Engineer: The target is a GNAT family acetyltransferase from Bacillota: MEFKEETSRIVLLDEGKEIGEITWSTDGGDGLIVEHTGVDGTYRGQGLAGKLVAEVVAYARRNDKKIIPVCSYAKKEFERTPDYEDVWKK

The starting antibody Fv, with heavy (HC) and light (LC) chains each numbered sequentially, is: VH: QVQLQQWGAGLLKPSETLSLTCAVYGGSKWRHDVSWIRQPPGKGLEWIGEIDDDGNTDYNPSLKSRVTMSVDTSKNQFSLKVSSVTAADTAVYFCARGEDRGVGMGVWGKGTTVTVSS VL: QSVLTQPPSASGTPGQRVSISCSGSSSFLENYLVWWYQQLPGTAPKLLIFYNNKRPSGVPDRFSGSKSGTSASLAISGLRSEDEADYYCAAMSYSPLDMVFGTGTKVTVL

A model of the two together, with the target as the first chain:
């Protein structure tokens, strides 16, 4: 499985098949508004959505951005992951 | 294009359980959150809660003790239950979700009127 | 408790500009994104503005949103009779995790 960075999106691929994504928009400043985190239903139970959130966090750190976690999964992931506090734009 | 259809029982007696279903058609292959919102006659909107396609829920704290939401991902159907209803639960109940790349409640069902007899 | 306060009513004549405020506690709105909804009589709400100031496709540019500090505003320029509706702001709370709607504003076109 491999992650691919696209414009305002990170895609999760399994042997070339798109099985998940995390998407965002900009707030016009340093904020990435994480609006959607999704994983194909047949791939659930493997922690893949959490890995997608981890990937956008790494992206934000590399690009000196912060994250506004608006979608429900990202909100809960940020609430339960103390390591993400440095990139959380509250 | 995403569309929402709602159904469920519209007339209840006090102490019964309200049960509504929302079916989601079209949209992203990835799944989506569904929110439930109610509006008592002549009053404003009240958020009840939301459920994601993994079954994780967030409920309005004032209603949390009485609310249960569930999802059947094979049918893309979302259910709301509100236990121990009273006349105060009389309202139009809406389901809503975000558009594929956006958040917020951009797509709404037409609403289901629920009346709890006095 | 978290409350988003709006004026109960606003009015204008066709062609005028009407503004609707949405105010919360300093900690509530200061750090959150704001949505605006239009509800025509007898219908479900329709998303008008998201992420403070963005319009969905199909929403005319005479609707605009802004946010500053603990206050948000919806402006309707070039007021038309079809704009007569109820308008609600909304924001997401994190303590507790909750979506909060504003108290609502009835706009009347005179």
């Amino acid at each position: 499985m491999e992650f691919k960075e696209e414009t305002s999106r990170i895609v999760l691929l399994d042997e070339g098949k798109e099985i998940g994504e995390i998407t965002w928009s900009t707030d016009g400043g340093d904020g990435l508004i994480v609006e959607h985190t999704g994983v194909d239903g047949t791939y659930r139970g493997q922690g893949l959505a959490g890995k997608l959130v981890a990937e956008v966090v790494a992206y934000a750190r590399r690009n000196d951005k912060k994250i506004i976690p608006v979608c429900s999964y990202a909100k809960k992931e940020f609430e339960r992951t103390p390591d993400y506090e440095d990139v959380w734009k509250k | 294009q995403v569309q929402l259809q709602q159904w469920g029982a519209g007339l209840l007696k006090p102490s019964e359980t309200l049960s509504l279903t929302c079916a989601v058609y079209g949209g992203s292959k990835w799944r989506h959150d569904v929110s439930w919102i109610r509006q008592p006659p002549g009053k404003g909107l009240e958020w009840i809660g939301e459920i994601d396609d993994d079954g994780n829920t967030d409920y309005n704290p004032s209603l949390k003790s009485r609310v249960t939401m569930s999802v059947d991902t094979s049918k893309n159907q979302f259910s709301l239950k509100v236990s121990s209803v009273t006349a105060a639960d009389t309202a139009v109940y809406f389901c809503a979700r975000g558009e594929d790349r956006g958040v917020g409640m951009g797509v709404w069902g037409k609403g289901t009127t629920v009346t709890v007899s006095s | 408790q978290s409350v988003l306060t709006q004026p109960p009513s606003a009015s204008g004549t066709p062609g005028q500009r009407v503004s609707i405020s949405c105010s919360g506690s300093s900690s509530f709105l200061e750090n959150y994104l704001v949505w605006w909804y239009q509800q025509l009589p007898g219908t479900a709400p329709k998303l008008l503005i998201f992420y403070n100031n963005k319009r969905p496709s199909g929403v005319p540019d005479r609707f605009s949103g802004s946010k500053s500090g603990t206050s948000a505003s919806l402006a309707i320029s070039g007021l038309r009779s079809e704009d007569e509706a109820d308008y609600y702001c909304a924001a997401m709370s994190y303590s507790p995790l909750d979506m909060v709607f504003g108290t609502g504003t009835k706009v009347t076109v005179l």

Analyst: All structures and binding outcomes here are computed predictions, not measurements.

Engineer: HC W30 lies against target residues 18–21, H36, G38 and V39, HC R101 against T23, and LC Y94 against K75 and W88. Do HC W30S, HC R101K and LC Y94F help or harm binding?

Analyst: Neither, really, in the prediction. HC S30 and K101 hold no steady contacts, and LC F94 only grazes the target. The pose shifts, which may compensate.

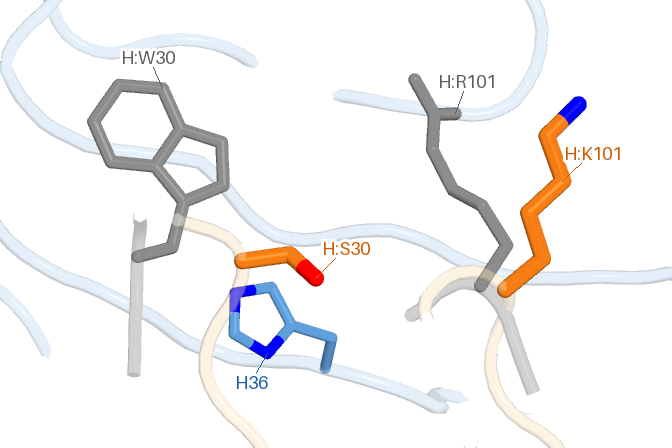
HC W30S and R101K near target H36, with the old binder overlaid on the new pose, old side chains gray, new ones orange and target residues blue. Dashes in these pictures mark polar contacts in a single prediction; the text goes by what most predictions agree on, which may be fewer bonds.

Engineer: HC K29 and R31 brush target E18 and H36, while HC R101 sits near the like-charged target R9. Is HC K29I, R31G and R101Y an upgrade or a downgrade?

Analyst: A large predicted downgrade. The variant cannot be placed reliably on the target, so contacts cannot explain why.

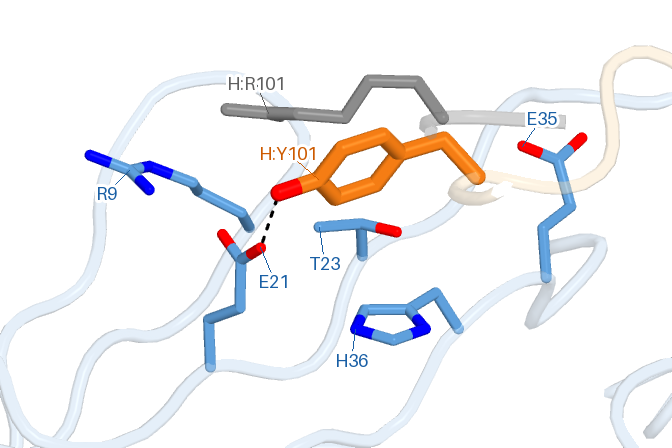
HC R101Y with target R9, E21, T23, E35 and H36.

Engineer: HC E50 grazes target S72 and K75, and LC L33 grazes I33, I68 and V70. Do HC E50Y and LC L33H improve or spoil binding?

Analyst: They are expected to spoil it badly. No dependable pose emerges. Polar histidine may suit that hydrophobic patch poorly, but either change could be responsible.

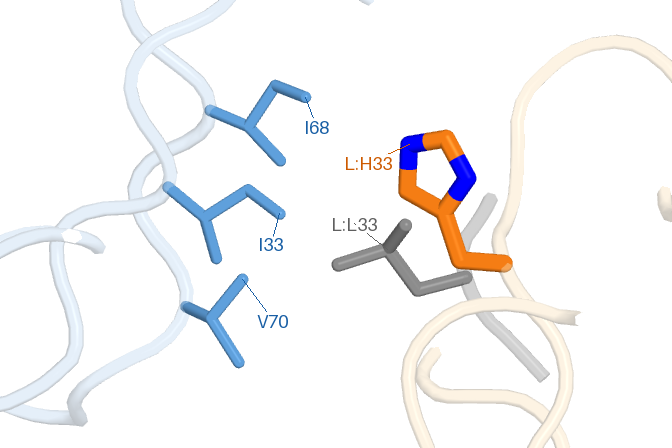
LC L33H overlaid on the earlier pose, with target I33, I68 and V70.

Engineer: HC G102 lightly touches target E35. Would HC G102N with HC E50S be preferred over the best design so far?

Analyst: No, neither design is predicted to bind better. Both new side chains lack steady contacts, probably replacing little with little.

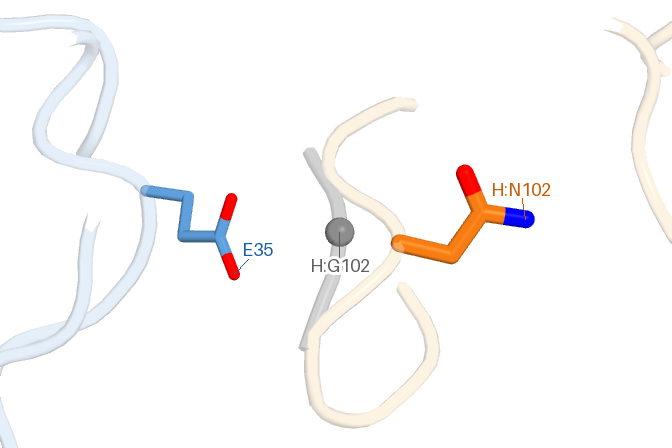
HC G102N with target E35.

Engineer: HC D54 forms a salt bridge with target R44, and HC D33 skims S72. True or false: HC D33Q, D54L and G102S weaken binding.

Analyst: False; modelled binding barely shifts. HC L54 touches target R44 without the bridge, perhaps offset by HC Q33 hydrogen-bonding to the S72 backbone. HC S102 only brushes target E35.

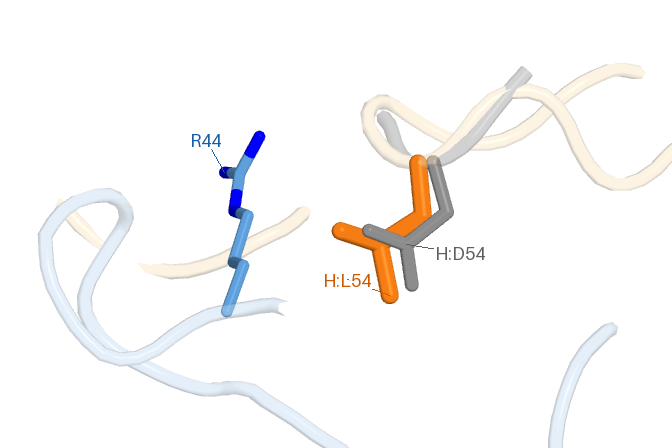
HC D54L with target R44.

Engineer: HC D52 grazes target S72, HC D53 pairs with R44, and the HC T57 backbone bonds to K76. Do HC D52Q, D53E and T57H help or harm?

Analyst: Neither, as computed. Backbone hydrogen bonds persist, and a new bond from HC Q52 to target S72 may balance the lost salt bridges to R44.

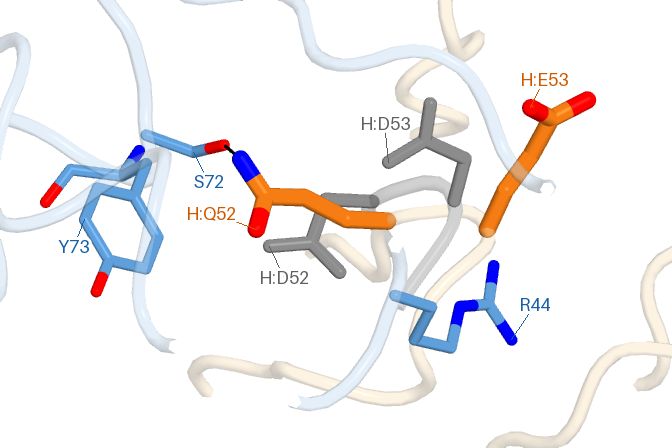
HC D53E and D52Q with target R44, S72 and Y73.

Engineer: LC M92 rests against target K75. Is LC M92R an upgrade or a downgrade?

Analyst: A predicted downgrade. Arginine loses that contact and only skims target V70 and S72. Neutral methionine probably sits beside a lysine more comfortably than another positive charge does.

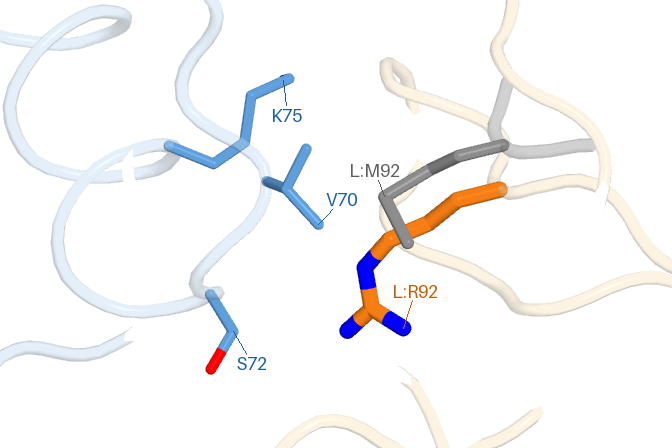
LC M92R with target V70, S72 and K75.

Engineer: HC W30 hydrogen-bonds to target E21, LC Y94 touches K75 and W88, and LC S95 has no steady partner. Do HC W30F, LC Y94L and LC S95R improve or spoil binding?

Analyst: They improve predicted binding, and all three carry forward. LC R95 forms a salt bridge with target E85 and lies against W88, though near positive K90. HC F30 keeps most of tryptophan's packing, and the LC L94 backbone bonds to target K75. The arginine's contacts may contribute, but no change is isolated.

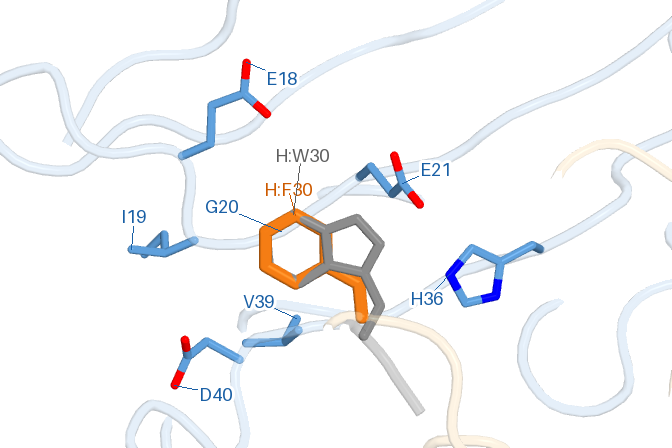
HC W30F with target E18, I19, G20, E21, H36, V39 and D40.

Engineer: HC G102 still hardly reaches target E35. Would HC G102K be preferred over the best design so far?

Analyst: Yes, it is predicted to bind better and is kept. Lysine forms a salt bridge with target E35 and a hydrogen bond with S25, and the pose shifts. Its reach and positive charge likely supply what asparagine and serine could not.

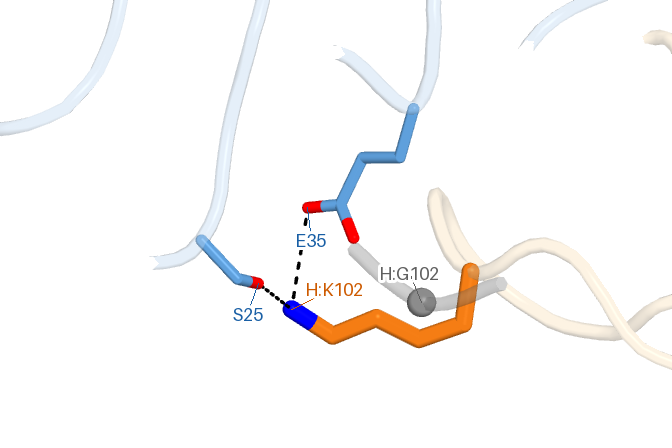
HC G102K with target S25 and E35.

Engineer: HC R101 now pairs with target E21, and LC L97 touches K75 and E79. True or false: HC R101Y with LC L97D weakens binding.

Analyst: True, in the prediction. Tyrosine trades the salt bridge to target E21 for a hydrogen bond and packing, while aspartate brings negative charge near E79. Either could account for the loss.

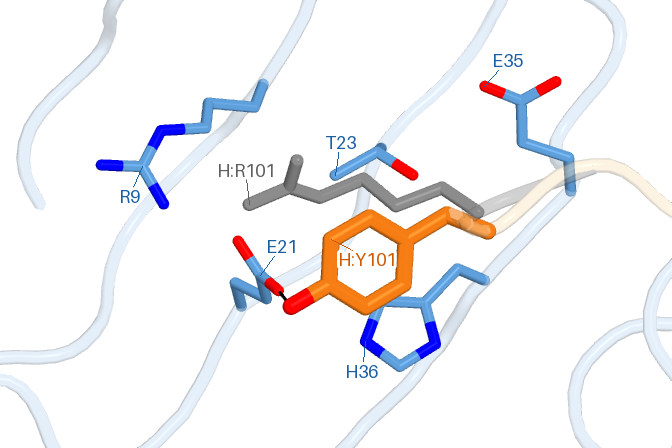
HC R101Y with target R9, E21, T23, E35 and H36.

Engineer: LC L33 leans on target I33. Does LC L33V help or harm?

Analyst: Neither, as modelled. Valine contacts target I68 and V70 instead, apparently exchanging one hydrophobic fit for another.

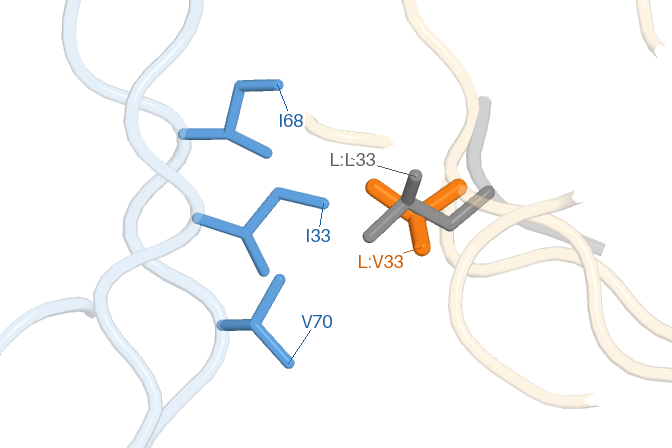
LC L33V with target I33, I68 and V70.

Engineer: HC D58 has a salt bridge to target K75, and HC R101 one to E21. Is HC D58R with R101S an upgrade or a downgrade?

Analyst: A predicted sideways move. HC R58 pairs with target E79 but sits near positive K75, HC S101 loses contact, and HC K102 loses its bridge. Extra packing by HC F30 may compensate.

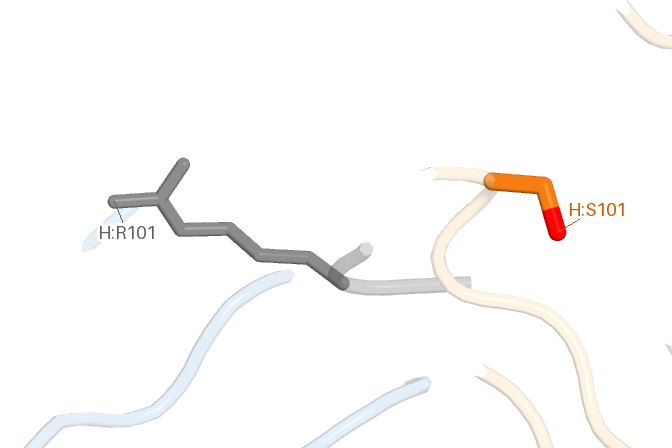
HC R101S, with the old binder overlaid on the new pose and no target residue near enough to draw.

Engineer: LC L94 now touches target I68, while LC P96 has no lasting contact. Do LC L94Y and P96G improve or spoil binding?

Analyst: They are expected to improve it, and both are kept. The restored tyrosine lies against target I68, K89 and K90, with a backbone bond to W88. The LC G96 backbone bonds to target K75. Glycine's flexibility may let the loop settle while the ring covers more surface, though their effects are not separated.

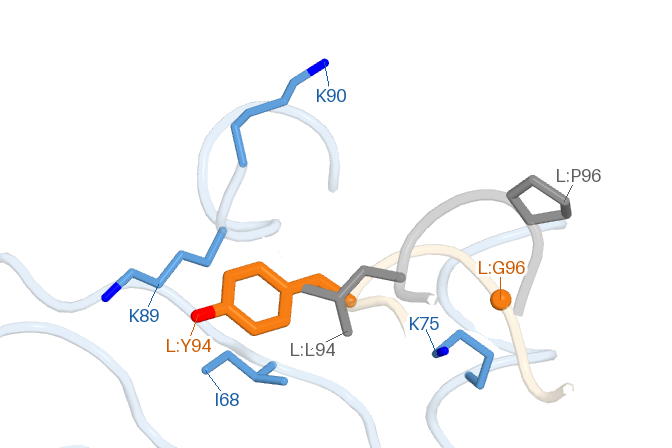
LC L94Y and P96G with target I68, K75, K89 and K90.

Engineer: Besides that tyrosine's contacts, HC V103 touches target E35, V70 and C71, and HC D52 skims S72. Would HC D52T, HC V103M and LC Y94I be preferred?

Analyst: No, the best design so far has far better predicted binding. LC I94 loses target K89 and K90, while both changed HC positions keep their partners. The missing ring may matter, or methionine may crowd its site; contacts alone hardly explain so large a drop.

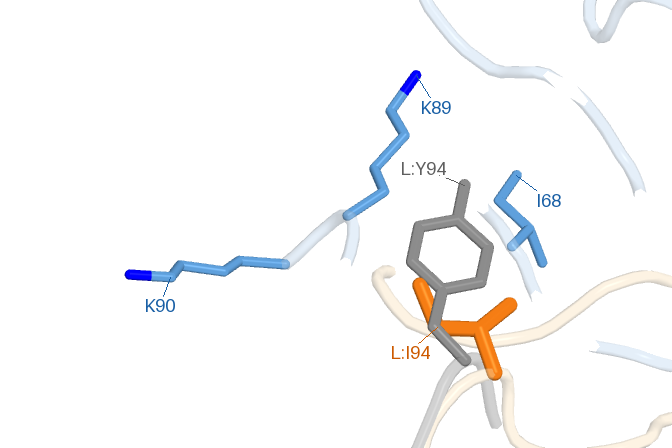
LC Y94I with target I68, K89 and K90.

Engineer: LC Y51 rests on target S25, I33 and E35, hydrogen-bonding to E35, and LC G96 bonds to K75. True or false: LC Y51S with G96D weakens binding.

Analyst: True, predicted binding becomes much weaker. Both hydrogen bonds disappear, as does the bridge from HC K102 to target E35. Serine is probably too short, and aspartate may disfavor the backbone shape glycine allowed.

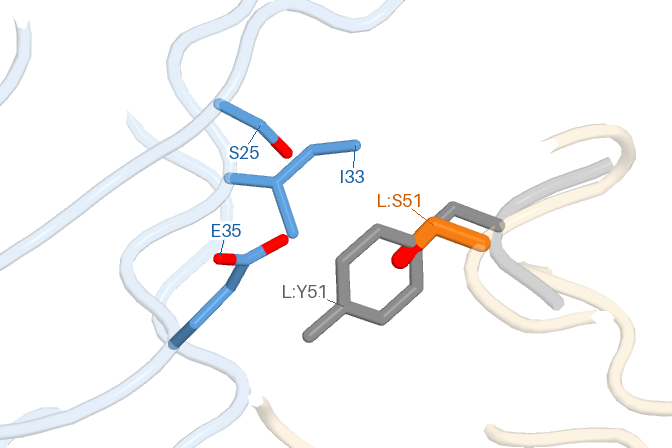
LC Y51S with target S25, I33 and E35.

Engineer: Which design is best overall?

Analyst: The one carrying HC W30F, HC G102K, LC S95R and LC P96G, with LC Y94 restored. Its interface is confidently modelled, and it is predicted to bind far better than the start: VH: QVQLQQWGAGLLKPSETLSLTCAVYGGSKFRHDVSWIRQPPGKGLEWIGEIDDDGNTDYNPSLKSRVTMSVDTSKNQFSLKVSSVTAADTAVYFCARGEDRKVGMGVWGKGTTVTVSS VL: QSVLTQPPSASGTPGQRVSISCSGSSSFLENYLVWWYQQLPGTAPKLLIFYNNKRPSGVPDRFSGSKSGTSASLAISGLRSEDEADYYCAAMSYRGLDMVFGTGTKVTVL

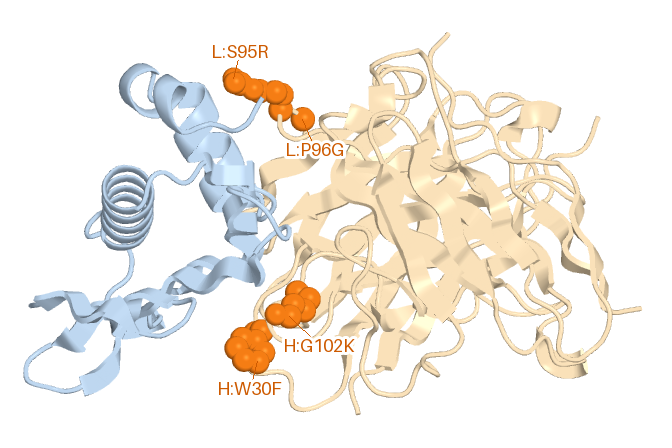
The final complex, with the target pale blue, the binder pale orange and side chains differing from the start as orange spheres.

Engineer: What does this target want from a binder?

Analyst: The predictions favor long, positive side chains facing its glutamates: HC K102 at target E35, the one gain isolated, and LC R95 at E85. They also favor tyrosines at LC 51 and 94 and flexible glycine at LC 96, though that evidence comes from combined changes. Hydrophobic HC V103, LC M92 and leucine or valine at LC 33 cover the patch around target I33, I68 and V70. HC 30 and the salt bridges to target R44 appear more forgiving.

The predictions argue against arginine at LC 92, beside target K75. Less certainly, they disfavor an acid at LC 97 near target E79, histidine at LC 33, tyrosine at HC 101, and shrinking either LC tyrosine in the final design.